Biochemist: The target is a winged helix-turn-helix domain-containing protein from Paraburkholderia: MNDETLAWIAATVKESPRVHGIESDHWTNARLRIVLRRRLGVEYSRRYVWEIATRAGVADLLTKLRS

The starting antibody Fv is: VH: QVQLQQSGAELARPGASVKLSCKASGYTFTVAFFQWLKQRPGQGLEWIGAINLGNGITKFTQKFKDKATLTADKSSTTAYMQLSSLASEDSAVYYCARDGLTLPGFAYWGQGTTLTVSS VL: QAVVTQESALTTSPGETVTLTCRSSTGAVTDENWPNWVQEKPDHLFTGLIGGTSNRIPGVPARFSGSLIGDKAALIITGAQTEDEAIYFCALFYTNYWVFGGGTKLTVL

Where do they meet?

Structural biologist: All structures and binding effects here are computed, and none has been tested experimentally. Antibody residues carry H: or L:, target residues have no prefix, and numbering is sequential along each chain.

The site centers on a helix end, Arg38, Arg39 and Leu40, leading into Gly41. H:Phe33 lies across Arg39 through Gly41, CDR-H2 hydrogen-bonds to the backbone there, and the backbones of H:Val31, H:Gly100 and H:Leu101 hydrogen-bond to Arg39. Glu4, Trp8 and the stretch from Val19 to Glu23 flank this center.

Biochemist: What does L:W34F do in CDR-L1?

Structural biologist: Predicted affinity is higher, and this mutant becomes the incumbent, the design that further changes build on. L:Trp34 rests against Gly21 and Arg38, while the smaller phenylalanine keeps only Arg38. Elsewhere, H:Ile57 gains contact with Gly41 and Val42. The Fv may settle differently, though the local contacts alone don't explain the gain.

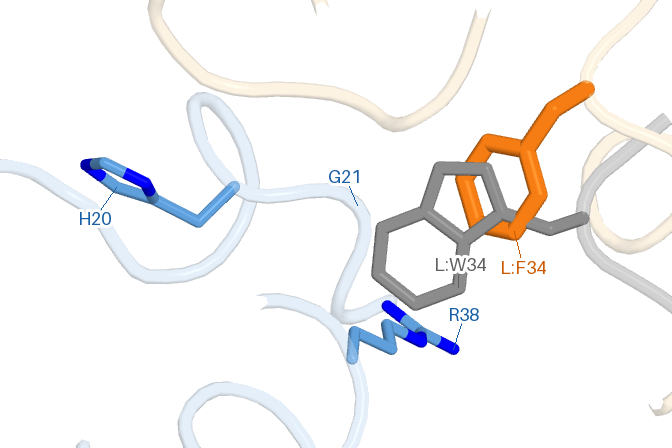
L:W34F beside target His20, Gly21 and Arg38, with the old side chain gray, the new one orange and target residues blue. Throughout, dashed lines are the polar contacts of just the one model drawn; the description keeps to bonds found in a majority of the models.

Biochemist: And H:D99F, in CDR-H3?

Structural biologist: It ranks far lower. In the incumbent, H:Asp99 only grazes Arg38 and Arg39. Phenylalanine presses against Arg39, but hydrogen bonds disappear from H:Val31 and H:Asn52 to Arg39, and from H:Thr102 to Val19. A bulky, uncharged ring probably disturbs the polar network around the arginine.

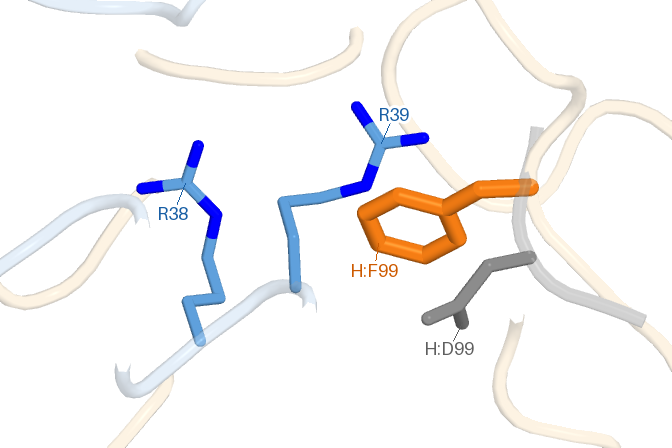
H:D99F with target Arg38 and Arg39.

Biochemist: What about H:T28L with H:A32Y, both in CDR-H1?

Structural biologist: Predicted binding is much weaker. H:Thr28 touches Glu4 and H:Ala32 just reaches Arg39, but the mutant cannot be placed reliably on the target. Tyrosine might overfill the alanine's space, although I can't separate the two changes.

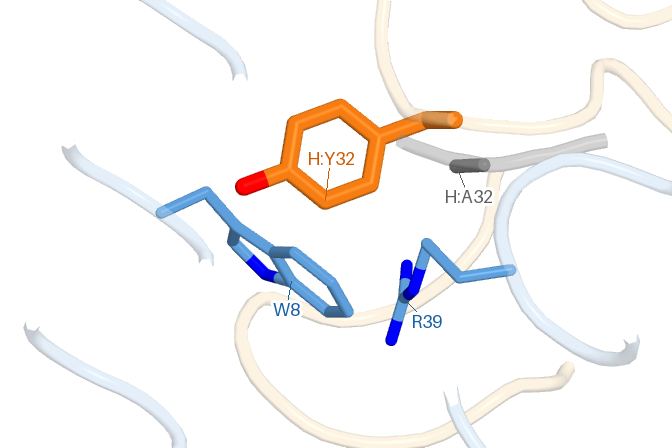
H:A32Y with target Trp8 and Arg39.

Biochemist: How does H:N52G in CDR-H2 fare with H:G100Q in CDR-H3?

Structural biologist: The pair is computed to be strongly unfavorable. H:Asn52 hydrogen-bonds to the backbone of Arg39, and H:Gly100 engages that arginine through its own backbone. The mutant has no dependable binding arrangement. Losing the asparagine's amide could be responsible, as could adding bulk at the glycine.

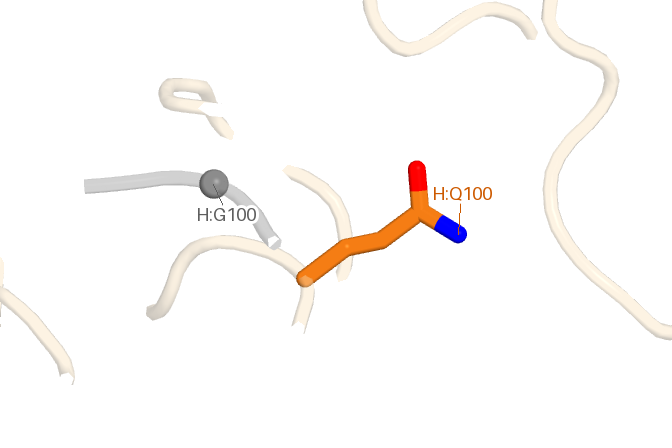
H:G100Q, with no target residue close enough to be drawn.

Biochemist: Back in CDR-H1, what happens with H:V31H?

Structural biologist: Predicted affinity is lower. H:Val31 nestles among Thr5, Trp8 and Leu40, with its backbone hydrogen-bonded to Arg39. Histidine retains only the Leu40 contact, suggesting that the larger, more polar ring fits poorly and displaces the backbone.

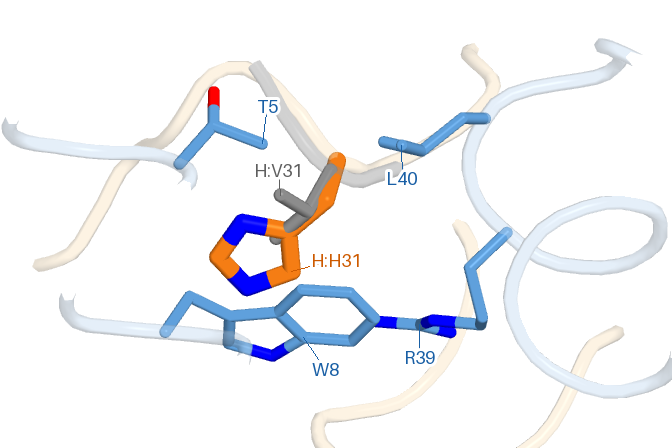
H:V31H among target Thr5, Trp8, Arg39 and Leu40.

Biochemist: Suppose H:N52H in CDR-H2 comes with H:L101K in CDR-H3.

Structural biologist: That mutant ranks far higher and becomes the incumbent. H:His52 preserves the hydrogen bond to the Arg39 backbone and adds packing against Leu40, while H:Lys101 keeps leucine's backbone bond to Arg39. H:Asp99 gains a salt bridge to Arg38, and H:Lys59 touches and hydrogen-bonds to Gly41. These gains apparently outweigh the packing lost between H:Val31 and Leu40 and at H:Ile57. This comparison can't divide the credit between the changes.

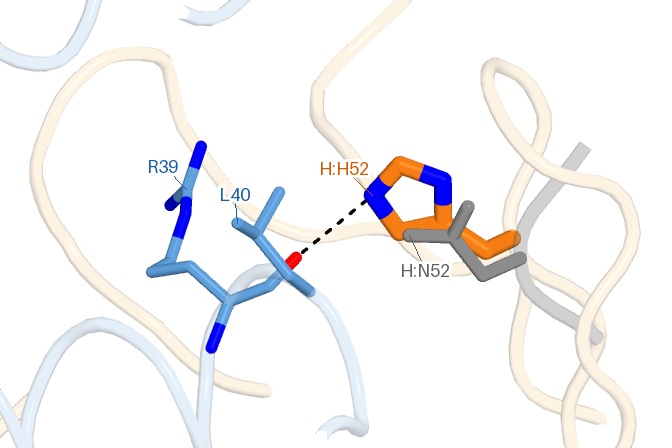
H:N52H with target Arg39 and Leu40.

Biochemist: What about L:I57V, in CDR-L2?

Structural biologist: Predicted binding is stronger, so the change joins the incumbent. Neither isoleucine nor valine contacts the target consistently. However, nearby L:Asn55 gains a hydrogen bond to the Val19 backbone, and H:Val31 now touches Glu4. The effect is presumably indirect, perhaps through a shift of the loop.

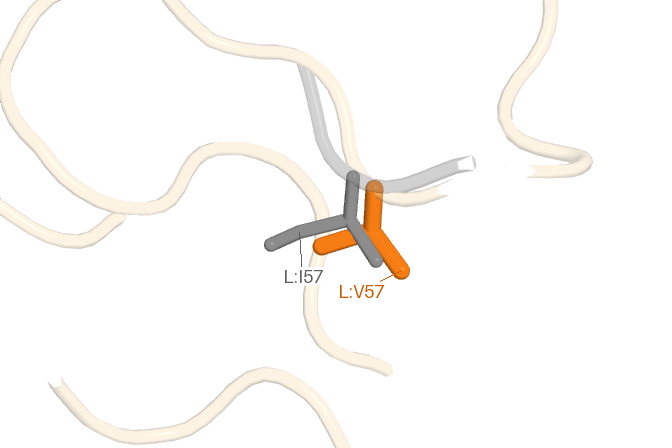
L:I57V, with no target residue near enough to be shown.

Biochemist: And H:T30E in CDR-H1 together with H:T102I in CDR-H3?

Structural biologist: The combination ranks lower. H:Thr30 touches and hydrogen-bonds to Glu4. Glutamate still touches it and bonds through its backbone, but brings negative charges together, and H:Val31 loses Glu4. H:Ile102 keeps threonine's contacts with Val19 and His20 and adds a backbone bond to Arg39. Repulsion may outweigh that addition, though neither change appears alone.

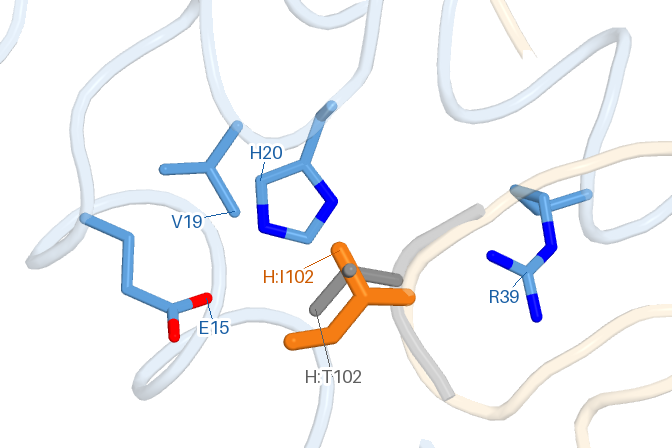
H:T102I with target Glu15, Val19, His20 and Arg39.

Biochemist: In those same loops, what do H:V31E and H:G100S do?

Structural biologist: Predicted affinity is much lower. H:Glu31 keeps Trp8 and hydrogen-bonds to Thr5, but loses valine's backbone bond to Arg39 and puts its charge near Glu4. H:Ser100 retains glycine's bond to Arg39, while neighboring H:Lys101 loses a backbone bond to Trp8. A new salt bridge from H:Lys74 to Glu4 doesn't compensate. Either change could contribute to the loss.

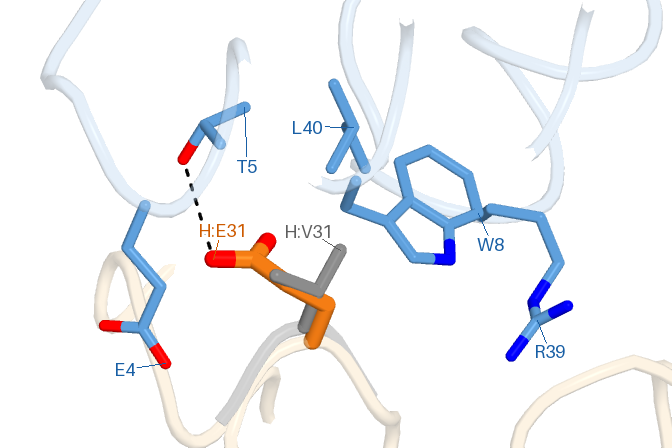
H:V31E among target Glu4, Thr5, Trp8, Arg39 and Leu40.

Biochemist: How about H:F33Q, in CDR-H1?

Structural biologist: It is computed to be highly unfavorable. H:Phe33 covers Arg39, Leu40 and Gly41, whereas glutamine merely brushes Arg38. H:His52 picks up Gly41, but the helix end seems to need a broad, flat partner that a flexible amide can't supply.

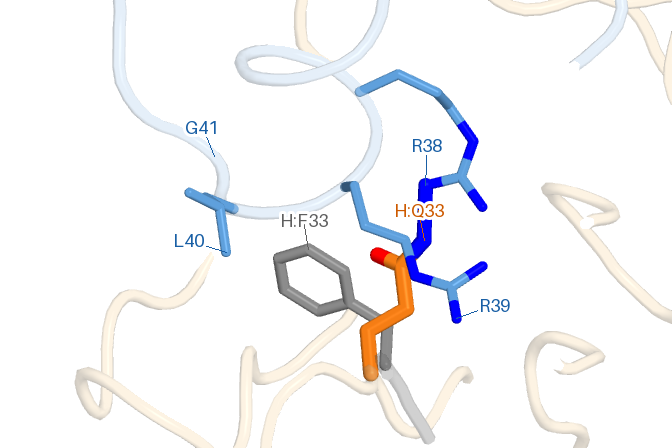
H:F33Q with target Arg38, Arg39, Leu40 and Gly41.

Biochemist: What comes of H:I57E in CDR-H2 plus L:F93W in CDR-L3?

Structural biologist: Predicted binding is weaker. H:Ile57 skims Leu40 through Val42, and glutamate settles against Val42. Either ring at L:93 contacts Arg38, and H:Val31 loses Glu4. A charge beside nonpolar valine or the larger ring could be costly, but the contacts don't identify a cause.

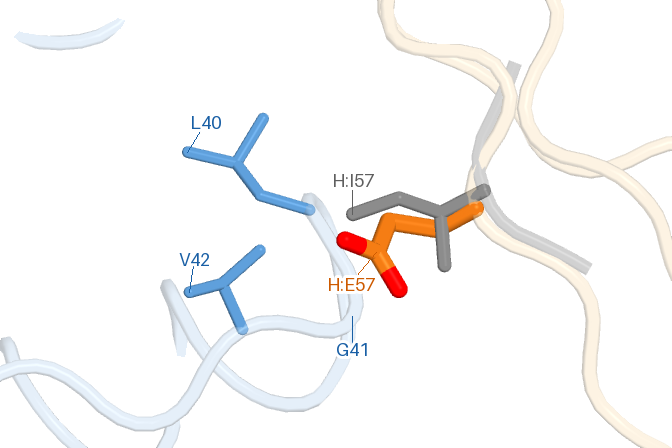
H:I57E with target Leu40, Gly41 and Val42.

Biochemist: And H:H52R with L:F93L, again in CDR-H2 and CDR-L3?

Structural biologist: This mutant ranks far lower. In the incumbent, H:His52 bonds to the Arg39 backbone and touches Leu40, while L:Phe93 lies against Arg38. No trustworthy complex emerges with the replacements. A long, positive side chain may be unwelcome near the target's arginines, or Arg38 may need the aromatic face.

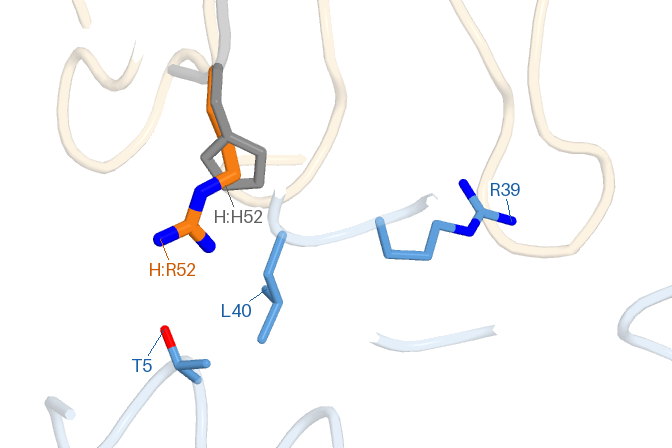
H:H52R with target Thr5, Arg39 and Leu40.

Biochemist: What does H:F33Y do in CDR-H1?

Structural biologist: Predicted affinity is lower. Tyrosine preserves the ring's contacts with Arg39 through Gly41 and adds a hydrogen bond to the Leu40 backbone, but H:Lys59 stops resting against Gly41. Accommodating the hydroxyl and stripping its water may cost more than the bond returns. The loss is smaller than with glutamine, consistent with the ring mattering.

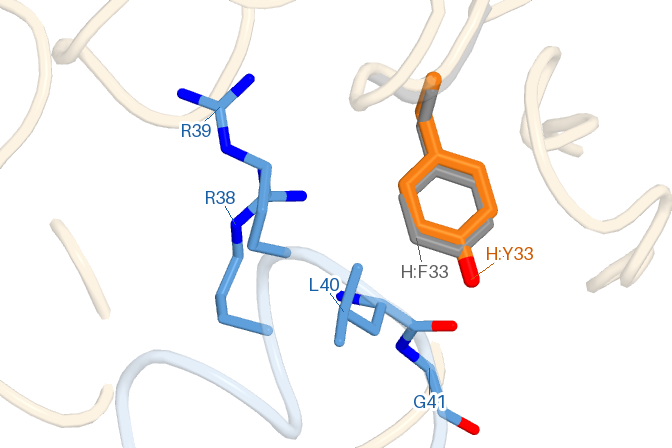
H:F33Y with target Arg38, Arg39, Leu40 and Gly41.

Biochemist: What if H:K101L restores the leucine in CDR-H3?

Structural biologist: Predicted binding is far weaker. The backbone of H:Lys101 hydrogen-bonds to Trp8 and Arg39, while leucine scarcely reaches either, and H:Lys59 loses Gly41. This isolates lysine as important when H:His52 is present. Since these are backbone bonds, and leucine makes the one to Arg39 in the starting design, I infer an effect on loop position that depends on its surroundings.

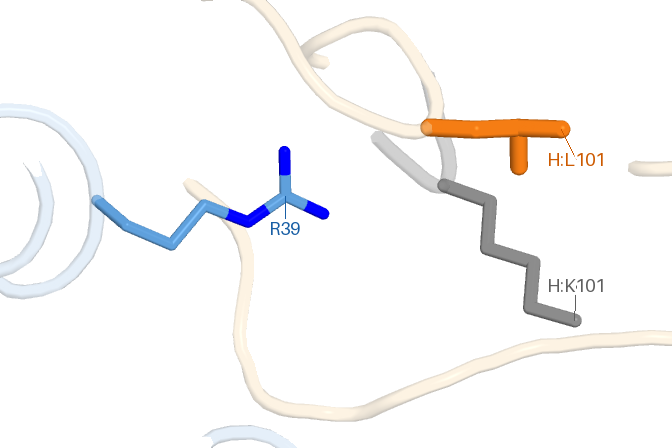
H:K101L with target Arg39.

Biochemist: And L:F34E, in CDR-L1?

Structural biologist: That change is computed to be very unfavorable. In this incumbent, L:Phe34 contacts Gly21, Ile22, Ile34, Val35 and Arg38. Glutamate keeps only Arg38, forming a salt bridge, and L:Asp31 ends up near the like charge of Glu23. The ion pair appears a poor exchange for covering a largely hydrophobic patch.

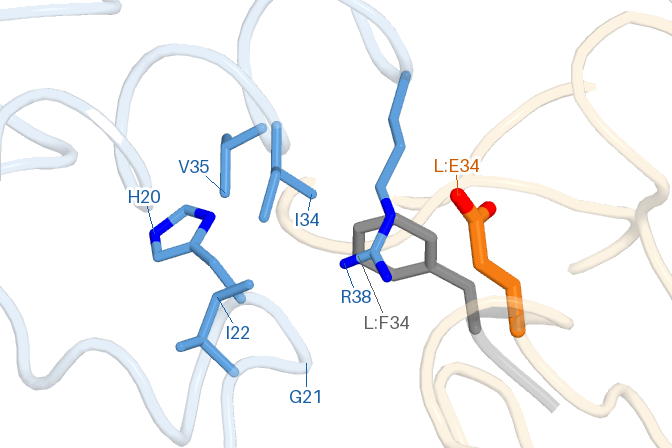
L:F34E among target His20, Gly21, Ile22, Ile34, Val35 and Arg38.

Biochemist: Which design is best overall?

Structural biologist: The incumbent carrying L:W34F, H:N52H, H:L101K and L:I57V. It ranks far higher than the start, and its interface is predicted with confidence. Its sequence is: VH: QVQLQQSGAELARPGASVKLSCKASGYTFTVAFFQWLKQRPGQGLEWIGAIHLGNGITKFTQKFKDKATLTADKSSTTAYMQLSSLASEDSAVYYCARDGKTLPGFAYWGQGTTLTVSS VL: QAVVTQESALTTSPGETVTLTCRSSTGAVTDENFPNWVQEKPDHLFTGLIGGTSNRVPGVPARFSGSLIGDKAALIITGAQTEDEAIYFCALFYTNYWVFGGGTKLTVL

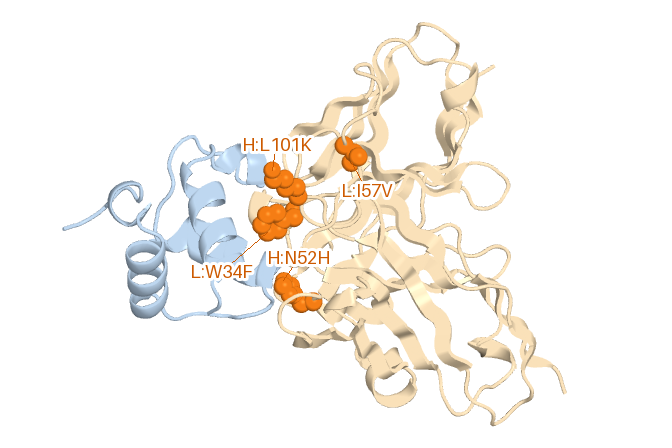
The whole final complex, with the target pale blue, the binder pale orange and side chains that differ from the start as orange spheres.

Biochemist: So what does this target want from a binder?

Structural biologist: The predictions favor enclosing Arg38 and Arg39 with aromatic rings and well-placed hydrogen bonds. Phenylalanine suits H:33, across the helix end, and L:34, on the hydrophobic patch. Aspartate at H:99 pairs with Arg38, which also lies against L:Phe93 and L:Trp98. Arg39 is held by the backbones of compact H:Val31, H:Gly100 and H:Lys101, with lysine much preferred to leucine alongside H:His52. That histidine offers both a hydrogen bond and packing, and valine at L:57 seems to help indirectly.

They disfavor bulky rings at H:31 and H:99, polar replacements for the phenylalanines at H:33 and L:34, and probably acidic side chains near Glu4, though that evidence comes from paired changes. An added hydrogen bond or salt bridge is no guarantee of higher predicted affinity when existing contacts are lost to make it.